# A nanobody against an MSP domain-containing protein from Triticinae

A methionine at the end of a strand marked the site on this target, an MSP domain-containing protein from Triticinae. Acidic side chains lay nearby, and a loop of glycine, isoleucine, leucine and arginine followed it. All structures and binding effects described here were computed, not measured.

Target sequence: MEVPNLFMQISAYPWELLEFDLLELNFPFEINKKIPCSLQLTNVTDDYVAFDIEMMGILRYCIEPEKRVVPPRSKCNVMVTLQPHERVPHAMVCKDELFILRCAAVSEGLTAEDISEDMLNKKSGKEEADKVTLKVVILPITVD

Starting nanobody: EVQLVESGGGLVQAGGSLRLSCVASGIIDADGYMAWYRQPPGNERDWVATIKGGRTYYADSVKGRFTVSRDNAKNTLYLQMNSLEPEDTATYYCWDREAEIWGQGTLVTVSS

This is the structural model for those sequences.
Amino acid sequence: MEVPNLFMQISAYPWELLEFDLLELNFPFEINKKIPCSLQLTNVTDDYVAFDIEMMGILRYCIEPEKRVVPPRSKCNVMVTLQPHERVPHAMVCKDELFILRCAAVSEGLTAEDISEDMLNKKSGKEEADKVTLKVVILPITVD
Amino acid sequence: EVQLVESGGGLVQAGGSLRLSCVASGIIDADGYMAWYRQPPGNERDWVATIKGGRTYYADSVKGRFTVSRDNAKNTLYLQMNSLEPEDTATYYCWDREAEIWGQGTLVTVSS
């Protein structure tokens, strides 16, 4: 068993800090309507955990909260709402929609406003080890 | 009103390189979300690369070969494409998320 000898080698993968109730966000699309999807994060540690969520893609979403500090052993609900669109986009164009969540253990007393890029970047790891990809599925609803 | 104009496409041999430019003619958020997409002939538009703030992201098919960057002084987004392969043949489009606009596209043809 190798013992870390550099502080920057010690890392916690996001799933070691937060438990996700789902990794796939489903949006049953309806023209000109807001479509909500709820995600629950659970801090499974005795530390405070900061996170942020960023959308990747072309559609418009509202994320509440986009970032937050989650107290030890507590839950945080994130509401992701697909904003109204006047047309159903071609489903295959939207296939690359996803959300990226990053998180890190932080000191007590920080607020969402205190969260910085440096806190959430894993300096010694690969970028993909620092984040969780949340898949987006947009399903058209046909009304006959 | 913002417009995006891509350029730099053309015919290139496999293994070659091209640099695409996307010039914005309007006010663009210097730290905003901009991306490159491509549409191969007869196929759907696929994501290629994204830049937001200081972060860049790449589709698996282009990692290590393509580099997205921007020059905020010139309001220009770049895509450096190296080690080009025939499957990279496509019309490449620039996207700005805040303005919700596409450019007109620039055609890249990679011959064997």
């Amino acid at each position: 068993m190798e013992v870390p000898n550099l502080f920057m080698q010690i890392s916690a993968y996001p799933w070691e800090l937060l438990e996700f109730d789902l990794l796939e966000l489903n949006f049953p699309f309806e023209i000109n309507k807001k479509i909500p999807c709820s995600l629950q994060l659970t801090n499974v540690t005795d530390d405070y955990v900061a996170f942020d969520i960023e959308m990747m893609g072309i559609l418009r979403y509202c994320i509440e909260p986009e970032k937050r500090v989650v107290p030890p052993r507590s839950k945080c609900n994130v509401m992701v709402t697909l904003q109204p669109h006047e047309r159903v986009p071609h489903a295959m164009v939207c296939k690359d929609e996803l959300f990226i969540l990053r998180c890190a253990a932080v000191s007590e007393g920080l607020t969402a406003e205190d969260i910085s890029e440096d806190m959430l970047n894993k300096k010694s790891g690969k970028e993909e080890a620092d984040k969780v990809t949340l898949k987006v599925v947009i399903l058209p609803i046909t009304v006959d | 009103e913002v417009q995006l104009v891509e350029s730099g496409g053309g015919l290139v041999q496999a293994g070659g390189s091209l640099r695409l430019s996307c010039v914005a003619s309007g006010i663009i958020d210097a730290d905003g979300y901009m991306a490159w997409y491509r549409q191969p002939p007869g196929n759907e538009r696929d994501w290629v690369a994204t830049i937001k703030g200081g972060r860049t992201y790449y589709a698996d098919s282009v990692k290590g070969r393509f580099t997205v960057s921007r020059d905020n002084a010139k309001n220009t987004l770049y895509l450096q494409m190296n080690s080009l392969e025939p499957e990279d043949t496509a019309t490449y489009y620039c996207w700005d998320r805040e303005a919700e606009i596409w450019g007109q596209g620039t055609l890249v043809t990679v011959s064997s």

Numbering runs sequentially along each chain, not by an antibody scheme. Every swap was made in the incumbent, the best nanobody so far.

1. Y33L replaced a CDR1 tyrosine that lay against target Met56 and hydrogen-bonded to the Gly57 backbone. Predicted affinity was essentially unchanged, and the starting design stayed. Leucine kept the methionine contact without the bond, suggesting that nonpolar contact sufficed in this setting.

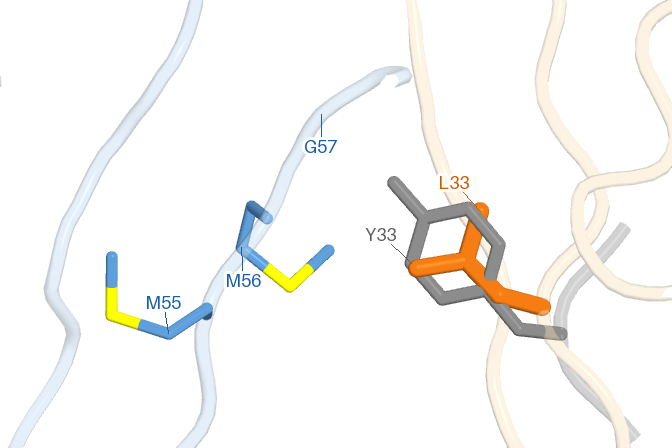
Y33L beside target Met55, Met56 and Gly57, with the old side chain gray, the new one orange and the target's residues blue. Only one of the repeated predictions is pictured each time, with dashes for its possible hydrogen bonds; the description keeps to bonds found in a majority of the models.

2. R97T altered a CDR3 arginine that touched target Met55, bonded to its backbone and used its own backbone to bond with target Arg60. The variant scored far below the incumbent. It had no reliable placement on the target, perhaps because threonine was too short to reach the strand's backbone.

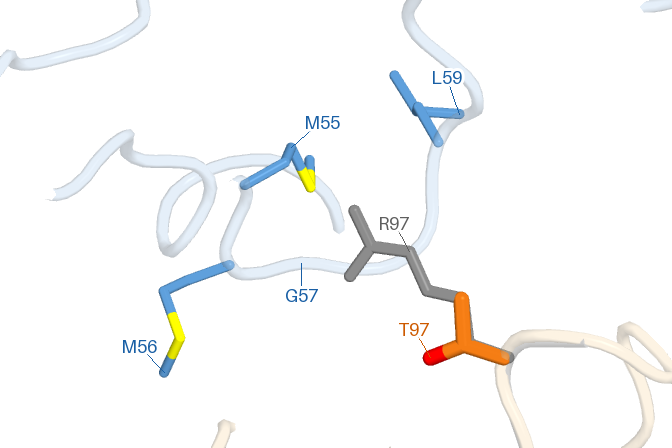
R97T overlaid on the earlier pose, near target Met55, Met56, Gly57 and Leu59.

3. R55S+Y57I changed CDR2, where Arg55 formed salt bridges with target Glu54 and Glu117, and Tyr57 rested on target Met56 and Ile100. Predicted affinity decreased sharply. No dependable complex emerged; the loss of charge pairing, aromatic surface or both may have been responsible.

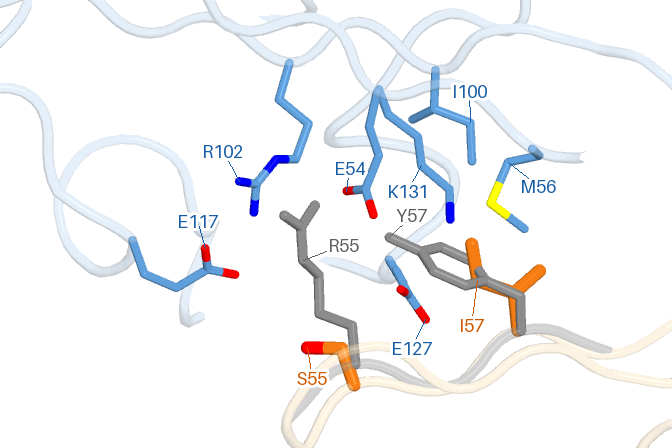
R55S+Y57I overlaid on the earlier pose, near target Glu54, Met56, Ile100, Arg102 and Glu117.

4. R55L+R97A removed two arginines, the first paired with target Glu54 and Glu117, the second bonded to the target's Met55 backbone. This design scored far below the incumbent. Its position was uncertain, and although neither new side chain could make those polar contacts, their separate costs were unknown.

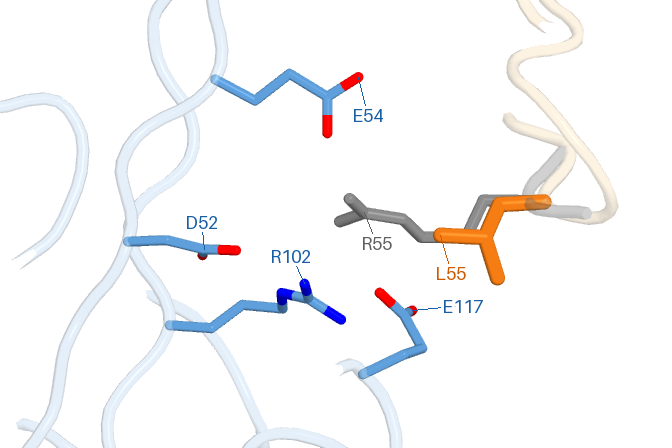
R55L overlaid on the earlier pose, near target Asp52, Glu54, Arg102 and Glu117.

5. T50L enlarged a CDR2 residue touching target Met56. It scored about level with the incumbent and was not kept. Leucine still met the methionine, while changes elsewhere may have cancelled out: salt bridges formed to target Glu66 and Glu54, but one to Glu117 disappeared, as did binder Trp47's contacts with target Asp96.

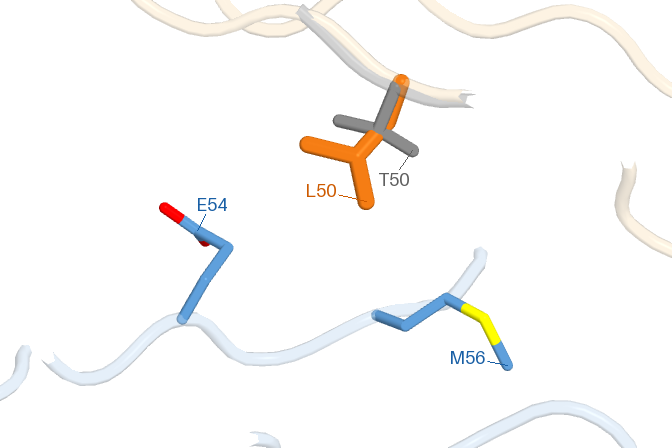
T50L near target Glu54 and Met56, with the old binder overlaid on the new pose.

6. Y33P put proline in place of the tyrosine contacting target Met56 and Gly57. A large decrease in predicted affinity followed. The complex could not be modelled with confidence. Since leucine had been tolerated, proline's constrained backbone or shorter reach was a plausible cause.

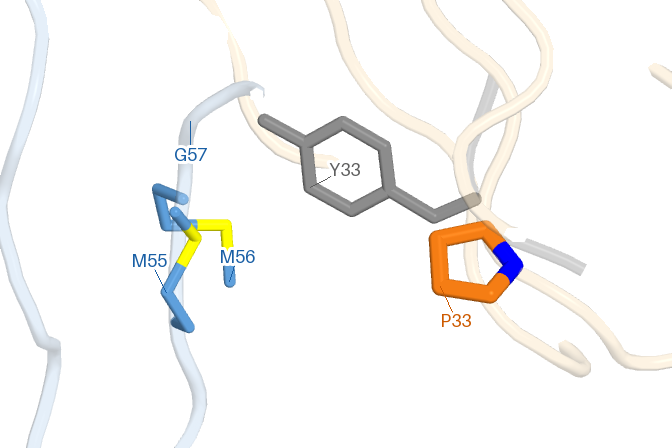
Y33P beside target Met55, Met56 and Gly57.

7. G54R added a side chain at a CDR2 glycine with no steady target contact. Predicted affinity increased, and the variant became the incumbent. Arg54 formed a salt bridge with target Asp118 and bonded through its backbone to target Glu117, so a positive charge probably suited this acidic patch. Elsewhere, hydrogen bonds appeared to target Asn121, Arg102 and Leu59, while binder Arg55 and Lys63 lost salt bridges to target Glu117 and Glu128, respectively.

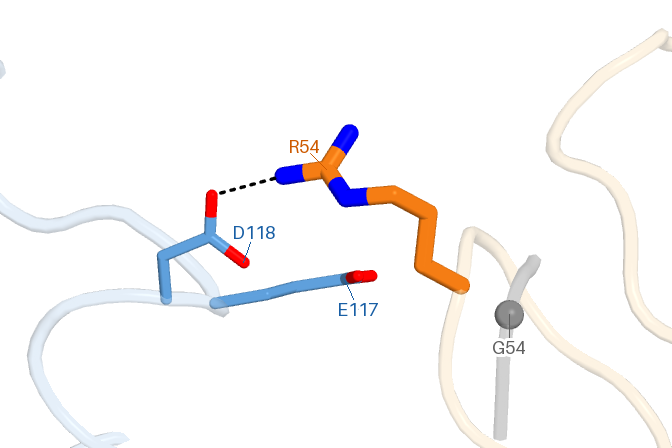
G54R beside target Glu117 and Asp118.

8. D31N+K52N replaced CDR1 Asp31, which had no lasting target contact, and CDR2 Lys52, which by then only grazed target Glu54 and Glu117. The pair scored far above the incumbent and was carried forward. Asn52 hydrogen-bonded to target Glu54, and binder Tyr57 settled against that glutamate, while Asn31 still found no steady partner. A compact amide may have fitted better than the long lysine, but neither swap was tested alone.

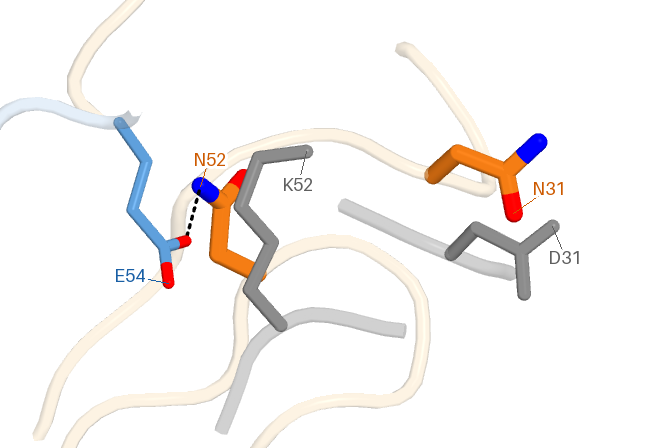
D31N+K52N shown with target Glu54.

9. Y33W+R55Y exchanged the tyrosine on target Met56 and Gly57, along with the arginine that now paired with target Asp52 and Glu54 and bonded to Asn121. Predicted affinity decreased greatly. Trp33 touched target Glu54, Met55 and Met56 but lacked the Gly57 bond, and Tyr55 offered a hydrogen bond to target Asp52 in place of salt bridges. Added bulk or lost charge could have been costly, even though binder Arg54 took up pairing with both acids.

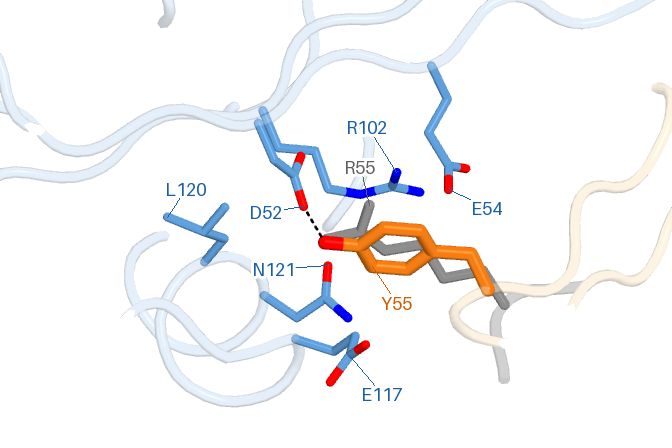
R55Y among target Asp52, Glu54, Arg102, Glu117 and Asn121.

10. Y57G removed a side chain that lay against target Glu54, Met56 and Ile100 and hydrogen-bonded to Glu54 and Arg102. The result scored far below the incumbent. No trustworthy pose was found, consistent with the tyrosine serving both the nonpolar patch, through its ring, and the charged rim, through its hydroxyl.

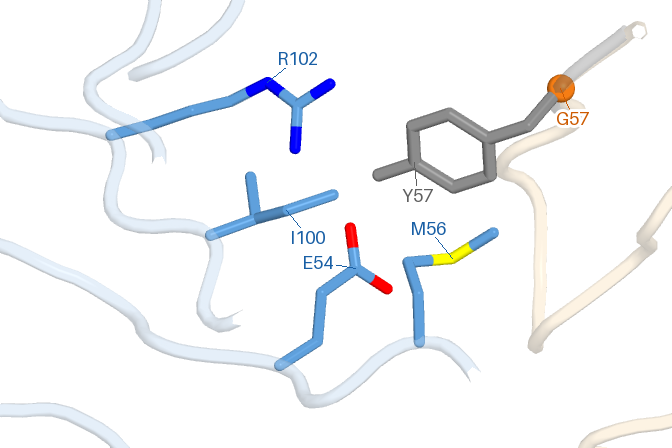
Y57G overlaid on the earlier pose, near target Glu54, Met56, Ile100 and Arg102.

11. R54Y+R97E replaced binder Arg54, now paired with target Glu117, and binder Arg97, which bonded to the target's Met55 and Gly57 backbones and lay along Ile58, Leu59 and Arg60. Predicted affinity decreased steeply. The binding geometry was unresolved. Glutamate would be a poor partner for backbone carbonyls, though the lost Arg54 charge may also have counted.

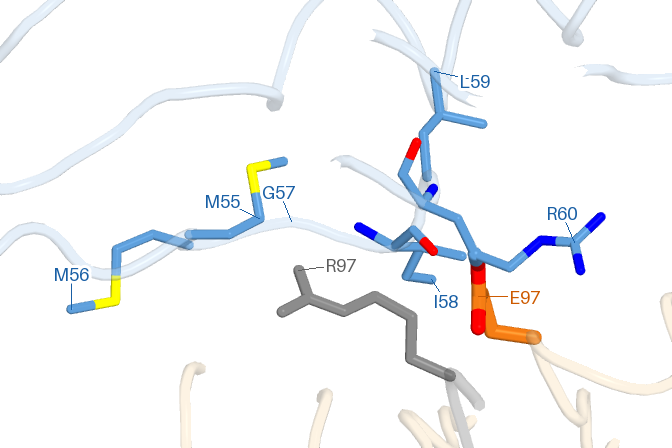
R97E beside the target stretch from Met55 to Arg60.

12. Y33L was tried again, now in an incumbent whose Tyr33 covered target Met56 and Gly57 and bonded to the latter's backbone. It scored below that incumbent. Leucine only brushed target Met55, Met56 and Gly57, whereas in round 1 it had held the Met56 contact. Its adequacy apparently depended on the surrounding interface.

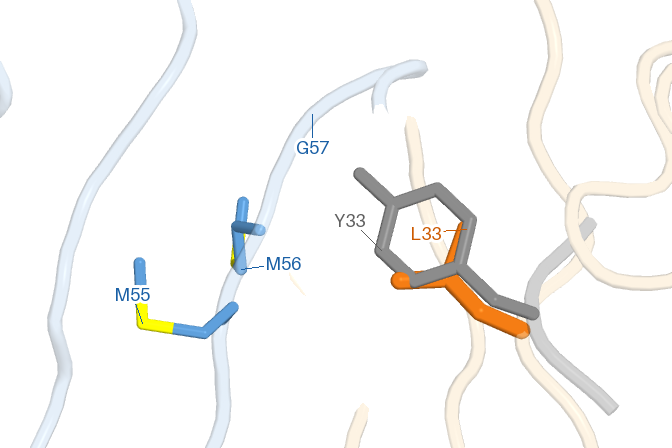
Y33L next to target Met55, Met56 and Gly57.

13. R97M substituted a long, uncharged side chain for the arginine bonded to the target's Met55 and Gly57 backbones. The decrease in predicted affinity was large. No convincing arrangement emerged, suggesting that length without hydrogen-bond donors was insufficient here.

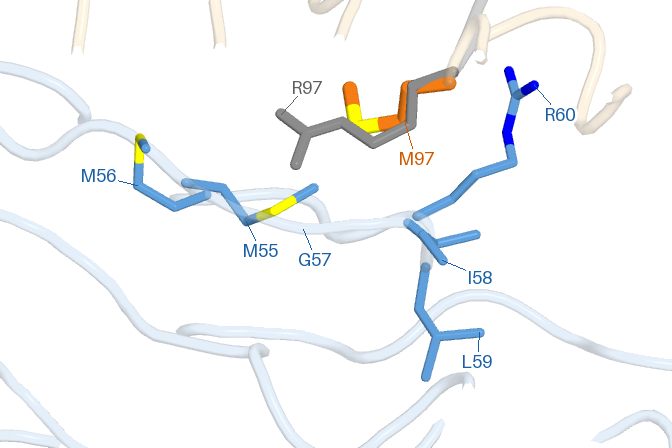
R97M beside the target stretch from Met55 to Arg60.

14. R55Y+R97K changed the arginine paired with target Asp52 and Glu54 and the one lying along the target loop. Together the swaps scored far below the incumbent. Lys97 bonded to the target's Met55, Gly57 and Leu59 backbones but covered less of the loop, and binder Glu98 lost its salt bridge to target Arg60. Tyr55 touched target Arg102 and Glu117 without any charge pairing, so either swap could have explained the loss.

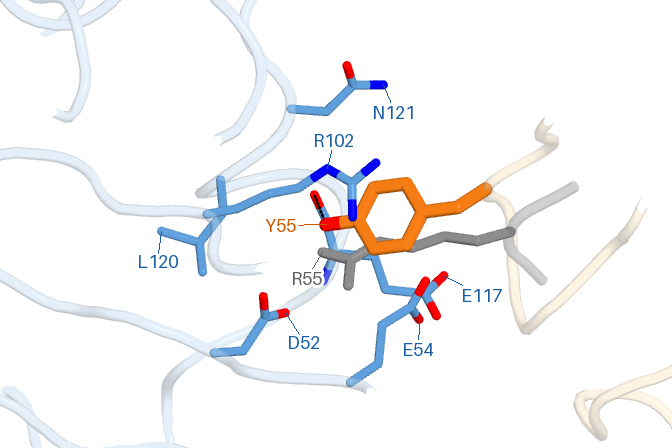
R55Y near target Asp52, Glu54, Arg102, Glu117 and Asn121.

15. Y33I+Y57W replaced both tyrosines on target Met56, the first also bonded to target Gly57, the second to target Glu54 and Arg102. Predicted affinity decreased markedly. Without a credible pose, contacts could not explain the result, though reshaping both residues may have spoiled the fit around the methionine.

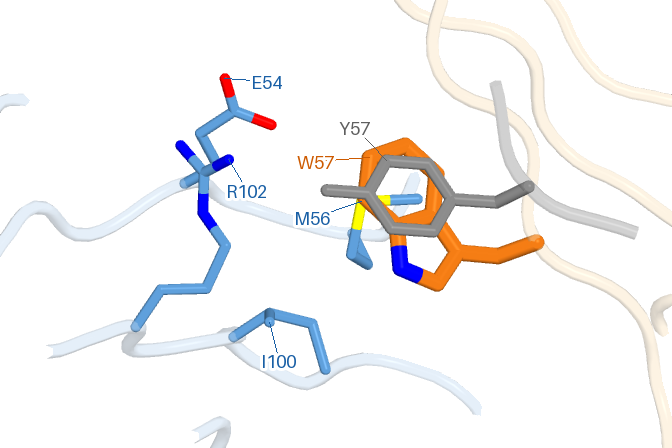
Y57W near target Glu54, Met56, Ile100 and Arg102.

The best design came from round 8 and carried D31N+K52N+G54R. It scored far above the starting nanobody, and its interface was predicted with confidence.

Final nanobody: EVQLVESGGGLVQAGGSLRLSCVASGIIDANGYMAWYRQPPGNERDWVATINGRRTYYADSVKGRFTVSRDNAKNTLYLQMNSLEPEDTATYYCWDREAEIWGQGTLVTVSS

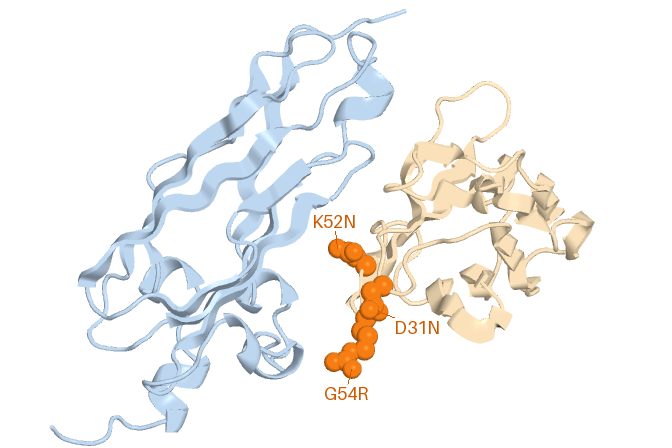
The whole final complex, with the target pale blue, the binder pale orange and the D31N+K52N+G54R side chains as orange spheres.

The predictions favored a binder that surrounded target Met56 with Tyr33, Trp47, Thr50 and Tyr57, and met target Ile58 with the aromatic Tyr37, Trp95 and Trp102. The target backbone at Met55 and Gly57 appeared to need a long hydrogen-bond donor, supplied by binder Arg97. Binder Glu98 and Glu100 paired with target Arg60, and binder Asp46 with target Lys95, although these residues and the aromatic trio were never varied. Facing the target's acidic Asp52, Glu54 and Glu117, the favored CDR2 had arginines at 54 and 55 and a small amide at 52. Of those three, only Arg54 was tested in isolation, and Asn52 always came with Asn31. The predictions argued against short or uncharged replacements for binder Arg97, removal of the Tyr57 side chain, and proline or, in the final setting, leucine at 33. They also disfavored every combination that gave up Arg55.